Antibody Fv variants against a bacterial YCII-related domain-containing protein

Target, a bacterial YCII-related domain-containing protein: MQSTFVVISSAGPNRDKSSNTRGQPLWNEHAAFIDQLVAEGFILMGGPLVDEGGAMLIVNADDENEVREKLREDPWYTHGILKLESVKRWQVFIDAQK

Starting Fv, with heavy and light chains each numbered sequentially: VH: EVQLVQSGAEVKKPGASVKVSCKASGYTSDKVSMHWVRQAPGQGLEWIGYITPFFGVITYRRKFQGRVTMTADTSTSTVYMELSSLRSEDTAVYYCARIDHGGGIQAFDYWGQGTLVTVSS VL: DVQVTQSPSSLSASVGDRVTITCRSSQSLLTFIGVDVLSWYLHKPGKAPQLLIYEASNRASGVPDRFSGSGSGTDFTLTISSLQPEDFATYYCQQHKGTPWTFGQGTKVEIK

Backbone model:
Amino acid sequence: MQSTFVVISSAGPNRDKSSNTRGQPLWNEHAAFIDQLVAEGFILMGGPLVDEGGAMLIVNADDENEVREKLREDPWYTHGILKLESVKRWQVFIDAQK
Amino acid sequence: EVQLVQSGAEVKKPGASVKVSCKASGYTSDKVSMHWVRQAPGQGLEWIGYITPFFGVITYRRKFQGRVTMTADTSTSTVYMELSSLRSEDTAVYYCARIDHGGGIQAFDYWGQGTLVTVSS
Amino acid sequence: DVQVTQSPSSLSASVGDRVTITCRSSQSLLTFIGVDVLSWYLHKPGKAPQLLIYEASNRASGVPDRFSGSGSGTDFTLTISSLQPEDFATYYCQQHKGTPWTFGQGTKVEIK
Repeated sequence: MQSTFVVISSAGPNRDKSSNTRGQPLWNEHAAFIDQLVAEGFILMGGPLVDEGGAMLIVNADDENEVREKLREDPWYTHGILKLESVKRWQVFIDAQK
Repeated sequence: EVQLVQSGAEVKKPGASVKVSCKASGYTSDKVSMHWVRQAPGQGLEWIGYITPFFGVITYRRKFQGRVTMTADTSTSTVYMELSSLRSEDTAVYYCARIDHGGGIQAFDYWGQGTLVTVSS
Repeated sequence: DVQVTQSPSSLSASVGDRVTITCRSSQSLLTFIGVDVLSWYLHKPGKAPQLLIYEASNRASGVPDRFSGSGSGTDFTLTISSLQPEDFATYYCQQHKGTPWTFGQGTKVEIK
């Protein structure tokens, strides 16, 4: 049974602070990986935290370990462009966009 | 100005190996990926794979797996592509081409001049 | 694998003609950030390829404004509004949404 998780990442040590999200190393590999996870229904929403160099994802998974294991396959996490900070199980009470 | 300068033409026999170099001059960056693309006589362009010199990430097109090796020497701003077990159908002009992720253009903006590799008996 | 297919394979045209080349992808090239990852290159015998268009519609630096790109998703077009003698070349579309990166088979443009 799947739950919804909030994933918070910060800028990793290898992130280029002078470049935007698309200007980072390994962008094409990261983008292809994210496109795949979106197509699989794993990622529901996501994007950069505009002023911080990190990112937030809303994901579906069976448990926290699945979230962490899938994201370990992303070249940006394995090569220090992003750093995973937290994975929190989230219960939605308010969704004004529905 | 960015320039990519490749090693000279090579003539090889079937079964041999060839190693083509691509040296970057002008602007160099930790955020580039270096790709190899070839064109056989009368054929279109064929992507072979790439290397990211700073991160060591390498991807080869499946048909070249096991025969191609890409390496980099960051101290000389040079990347190499070695193709082994050469066949006559490997006769082609081999190009290096770069993507500079930090430059805002996610496409091959600079190309080497090409290296003709001829494989014949 | 994502395949891209060009049409026509070759054409002949006169200086001043409007030329249109199409590129069709087997899968959508639109990415999660809302851009199409398709490029157009010009290749002349004995020269390295030259970038003309990136992300479907953006002209690369130094490329004359007679070159334009359009389309989204699976269908893309390169247009040369007024063909010049130096435009004799083979043109390639190329996708980089996923590996392997693939080129179209090429369109040879011959000047009459």

Nothing here has been measured: the structures and all effects on binding are a model's predictions.

1. The first candidate combines light I33L and light E55R. In the starting design, light I33 in CDR-L1 rests against target R22 and W27, while light E55 in CDR-L2 forms a salt bridge with the same R22. Predicted affinity is far lower, and the starting design is kept. The model finds no reliable binding arrangement, so there are no new contacts to read. Placing a positive charge opposite an arginine is a likely cause, although the two changes cannot be separated here.

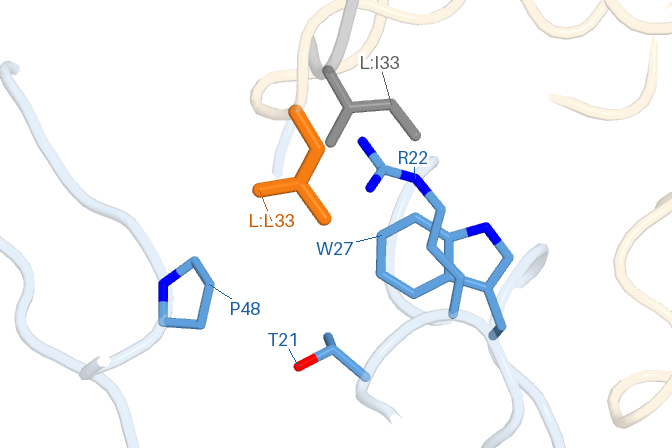
Light I33L with target T21, R22, W27 and P48, with the old side chain in gray, the new one in orange and target residues in blue. Each close-up shows one of several predicted models, with close polar atoms joined by dashes; the description keeps to bonds found in a majority of the models.

2. Light E55Y, made alone, replaces the glutamate that pairs with target R22. The result is a large predicted loss, and the change is dropped. The Fv can no longer be placed on the target with confidence. Tyrosine can hydrogen-bond or stack with arginine, but it is bulky and neutral, which suggests that this site depends on the charge or smaller size of glutamate.

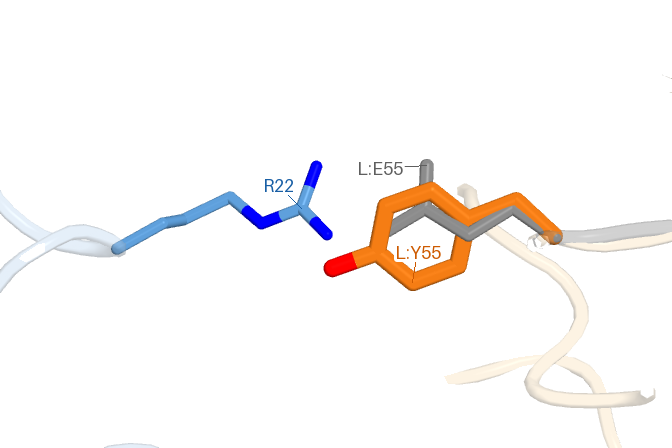
Light E55Y beside target R22, with the variant laid onto the earlier design's pose.

3. Heavy F55L alters a CDR-H2 residue whose ring lies against target N14, P25, L26, H79 and I81. The modelled interface deteriorates, so phenylalanine stays. Leucine still meets target N14, P25 and L26 but does not reach H79 or I81. Heavy K31 and T52 also lose packing, while heavy H101 and light H96 gain some. The broad aromatic ring probably spans this patch in a way that a smaller hydrophobic side chain cannot.

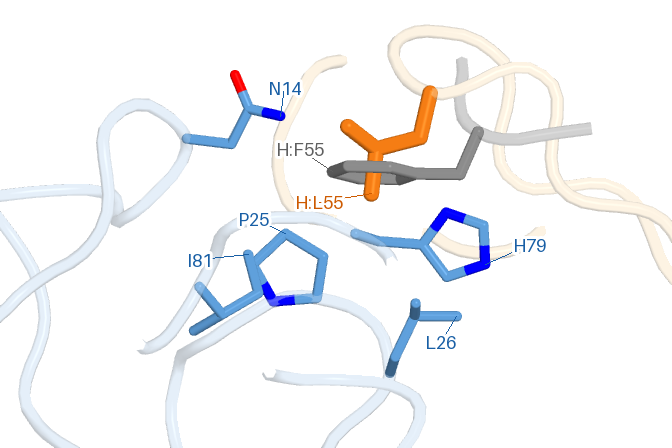
Heavy F55L among target N14, P25, L26, H79 and I81.

4. Heavy H101L changes a CDR-H3 histidine that only skims the target from R22 through N28. Predicted affinity is essentially unchanged, and the change is not adopted. Leucine grazes just target R22 and G23. Elsewhere, heavy K31 gains a hydrogen bond to target S18 and heavy F55 meets target D16, while some packing on target P25 and L26 disappears. The histidine appears to contribute little in this design.

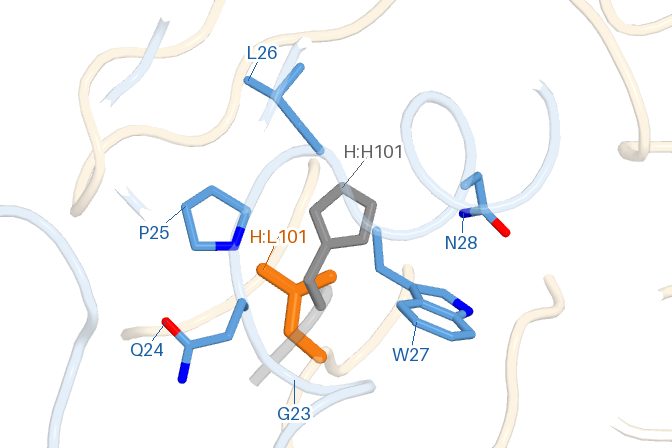
Heavy H101L alongside the target stretch from G23 to N28.

5. This candidate pairs heavy K31E with heavy H101N. Heavy K31 in CDR-H1 touches target D16 and P25 and forms a salt bridge with D16, whereas heavy H101 makes only glancing contact. Together the changes are expected to reduce affinity sharply, and neither is kept. No dependable complex emerges. Repulsion between the new glutamate and target D16 is plausible, but the asparagine may also contribute.

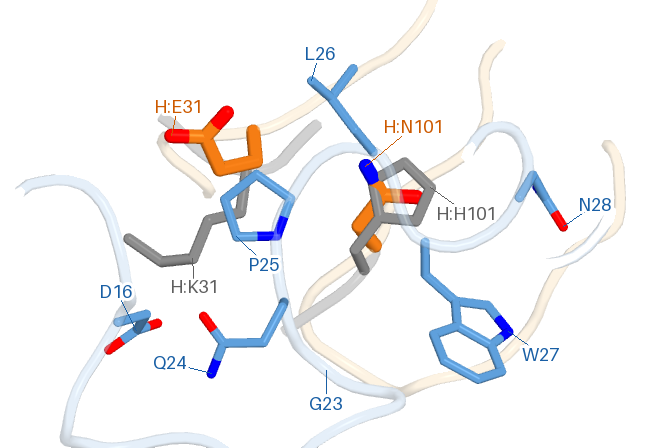
Heavy H101N and heavy K31E with target D16 and G23 through N28.

6. Heavy Q106L replaces a CDR-H3 glutamine that hydrogen-bonds to the backbone of target R22 and leans on W27. Predicted affinity is lower, leaving the start as the best design so far. Leucine preserves the contact with target W27, but its side chain cannot form a hydrogen bond. Losing that polar link is the likely cost.

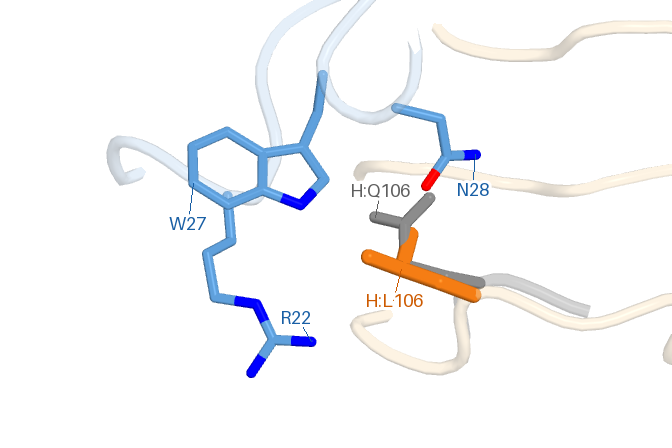
Heavy Q106L near target R22, W27 and N28.

7. Light F32D changes a CDR-L1 residue that nestles against target W27, A31 and I34 and hydrogen-bonds through its backbone to target D35. The modelled interface deteriorates severely, and the change is discarded. The model cannot settle on a bound position. Aspartate probably fails to cover this hydrophobic helix face, and it also brings a negative charge close to target D35.

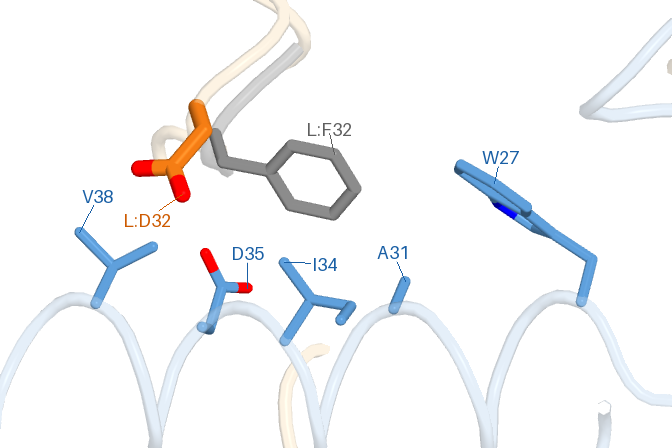
Light F32D, overlaid on the earlier design's pose, with target W27, A31, I34, D35 and V38.

8. Light K97Y replaces the CDR-L3 lysine that lies against target D35. A large predicted loss follows, so lysine remains. The resulting complex is too uncertain for its contacts to be interpreted. Although the lysine makes no modelled salt bridge, its charge may complement the aspartate, or a rigid ring may fit poorly here. The original contact alone does not explain so large an effect.

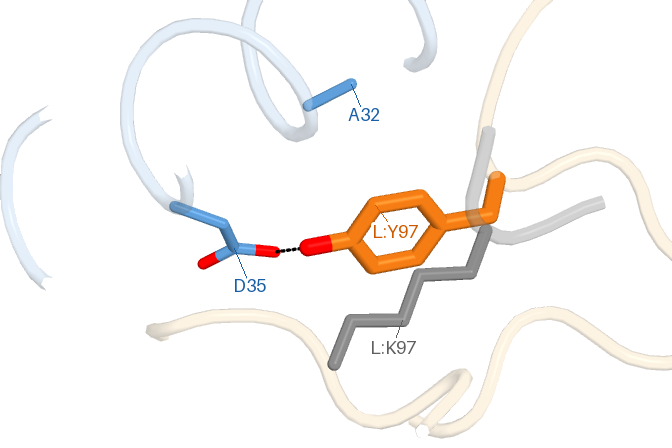
Light K97Y next to target A32 and D35.

9. Heavy G102N adds a side chain where a CDR-H3 glycine brushes target S19 and G23. The modelled interface improves, and this candidate becomes the best design so far. The asparagine itself makes no consistent contact with the target. Instead, heavy H101 gains a hydrogen bond to the backbone of target G23 and packing on Q24, and heavy F54 meets target N14. The benefit may be indirect, with the replacement of a flexible glycine helping to position the loop.

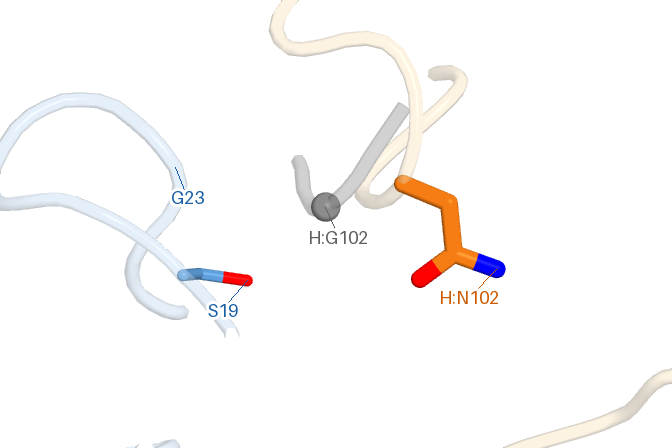
Heavy G102N with target S19 and G23.

10. Heavy Q106H and light T31N are made together on the design carrying heavy G102N. There, heavy Q106 hydrogen-bonds to target N28 and the R22 backbone and touches W27, while light T31 scarcely reaches target D35. Predicted affinity is higher, and both changes are carried forward. The histidine both hydrogen-bonds to target R22 and lies against it, and light N31 remains marginal. Heavy N102 gains a hydrogen bond to target S19, while light H96 loses one to target N28. The contacts point toward the histidine, but no candidate isolates either change.

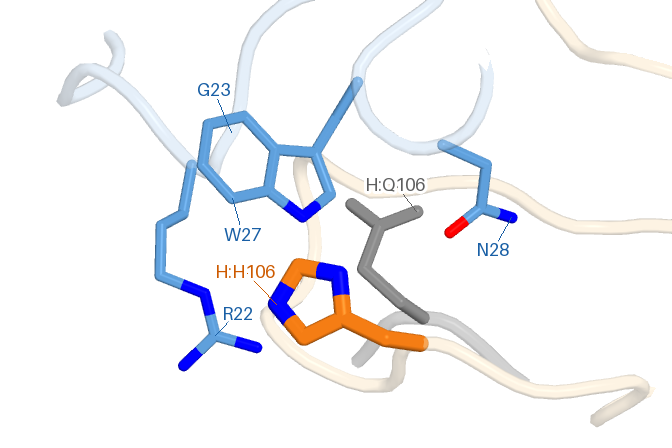
Heavy Q106H with target R22, G23, W27 and N28.

11. Heavy H101P replaces a histidine that now sits against target G23, W27 and N28 and hydrogen-bonds to N28. The change is expected to enhance affinity and joins the best design so far. Proline keeps the packing on target G23 and W27, and light H96 regains its hydrogen bond to target N28. Leucine here is neutral in the starting design, so proline may help by restraining the backbone more than by being nonpolar, though the two are tested in different loop sequences.

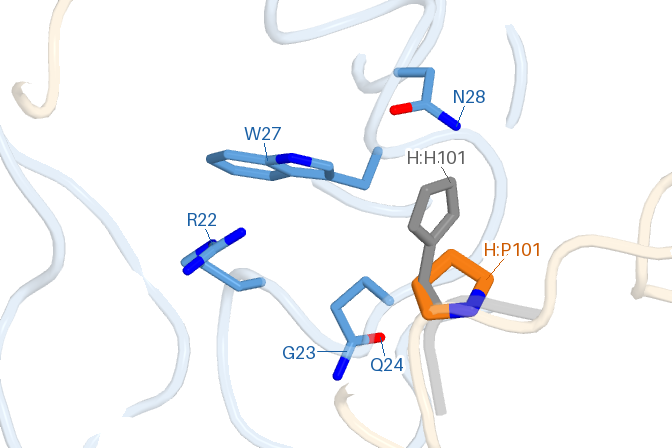
Heavy H101P beside target R22, G23, Q24, W27 and N28.

12. Heavy T52R puts arginine in place of a small CDR-H2 residue that touches target L26. Predicted affinity is much lower, and threonine is retained. Arginine still meets target L26 and adds a salt bridge with E29, and heavy H106 gains a hydrogen bond to the target R22 backbone. However, heavy V57 parts from target L26, heavy P101 parts from target W27, and heavy N102 loses its backbone hydrogen bond with target G23. The long side chain seems to disturb the surrounding fit by more than the new bonds repay.

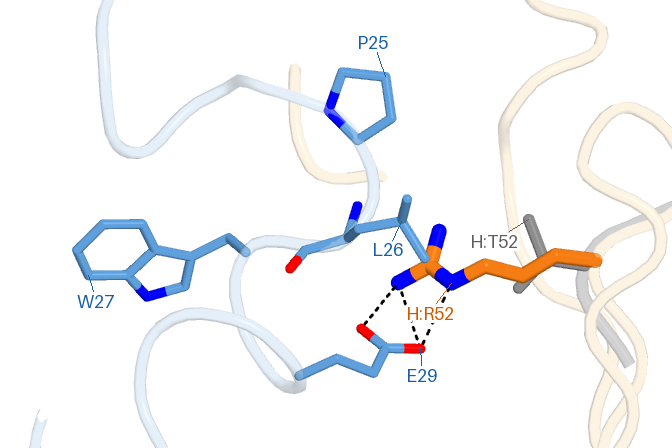
Heavy T52R with target P25, L26, W27 and E29.

13. Heavy F55V comes with heavy H106L. The phenylalanine covers target N14, P25, L26, H79 and I81, and the histidine hydrogen-bonds to target R22 while contacting R22 and W27. The pair brings a large predicted loss and is set aside. Valine reaches only target L26, and leucine only W27. Hydrogen bonds from heavy N102 to target G23 and from light H96 to target N28 also vanish, despite some new packing elsewhere. Both changes probably contribute, given the losses at these positions in candidates 3 and 6.

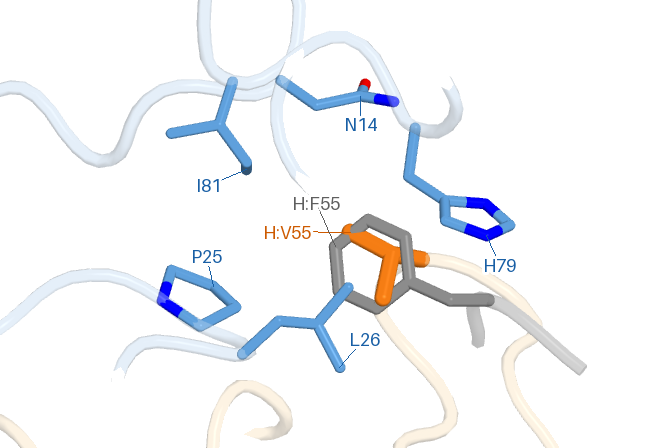
Heavy F55V among target N14, P25, L26, H79 and I81.

14. Heavy Y50R replaces a CDR-H2 tyrosine that rests on target E29 and hydrogen-bonds to it. The modelled interface is about as good as before, and tyrosine stays. Arginine keeps the packing and forms a salt bridge with target E29, and light H96 gains packing on target N28. One polar interaction appears to substitute for another, perhaps because the cost of removing water from the charges offsets their attraction.

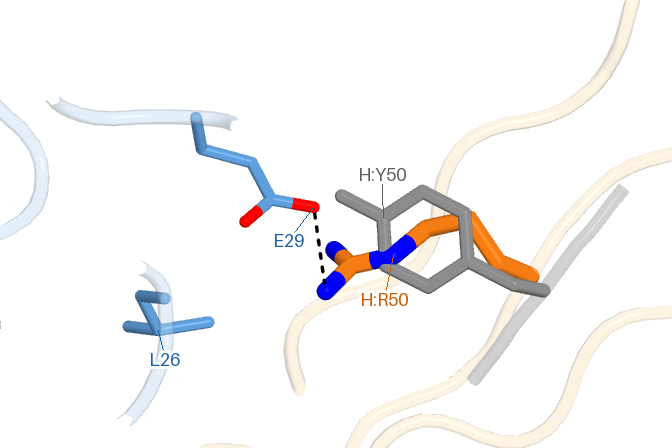
Heavy Y50R near target L26 and E29.

15. Heavy K31L is combined with light E55W. In the best design so far, heavy K31 only grazes target P25, while light E55 still forms its salt bridge with target R22. Predicted affinity falls steeply, and neither change is kept. The model offers no trustworthy placement of the Fv. Loss of the salt bridge is the likelier cause, in line with candidate 2, though an effect of heavy K31L cannot be excluded.

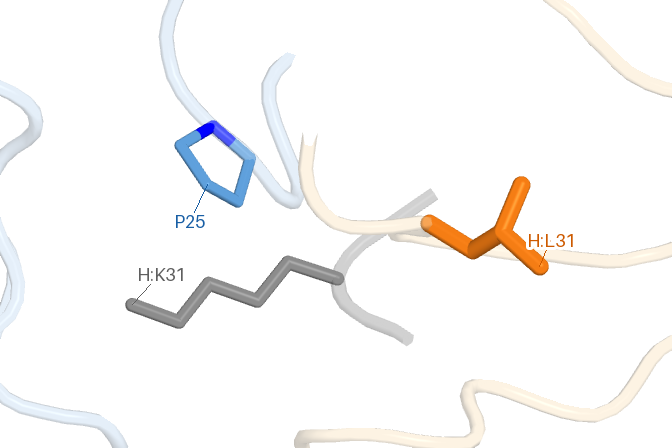
Heavy K31L beside target P25, with the variant superimposed on the earlier design's pose.

The best design overall carries heavy H101P, G102N and Q106H together with light T31N. Its predicted affinity is far higher than that of the start, and its interface is modelled with confidence.

Its sequence: VH: EVQLVQSGAEVKKPGASVKVSCKASGYTSDKVSMHWVRQAPGQGLEWIGYITPFFGVITYRRKFQGRVTMTADTSTSTVYMELSSLRSEDTAVYYCARIDPNGGIHAFDYWGQGTLVTVSS VL: DVQVTQSPSSLSASVGDRVTITCRSSQSLLNFIGVDVLSWYLHKPGKAPQLLIYEASNRASGVPDRFSGSGSGTDFTLTISSLQPEDFATYYCQQHKGTPWTFGQGTKVEIK

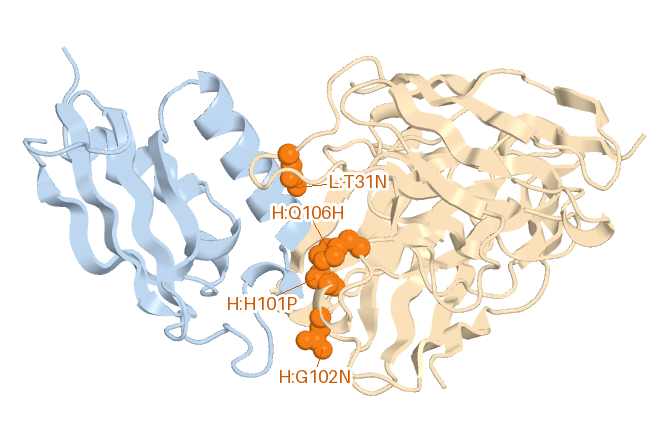
The whole final complex, with the target in pale blue, the binder in pale orange and the side chains that differ from the start as orange spheres.

The predictions favor a binder that surrounds target R22 and covers two largely hydrophobic patches with aromatic rings. At target R22, they favor an acidic side chain at light 55 and a hydrogen-bonding one at heavy 106, where the best design has histidine, with light I33 packed alongside. Phenylalanine at light 32 suits target W27, A31 and I34. Phenylalanine at heavy 55 spans target N14, P25, L26, H79 and I81, supported at L26 by the compact heavy T52 and V57.

In CDR-H3, the preferred pair is proline at heavy 101, against target G23 and W27, and asparagine at heavy 102, which in the best design hydrogen-bonds to target S19 and, backbone to backbone, to G23. Light H96 and W101 meet target N28, and lysine is favored over tyrosine at light 97, beside target D35. Heavy 50 accepts either tyrosine or arginine as a partner for target E29.

The predictions argue against removing the negative charge at light 55, shrinking heavy 55, putting an acid at light 32 or making heavy 106 nonpolar. They also disfavor arginine at heavy 52, where a new salt bridge comes at the expense of the neighboring contacts.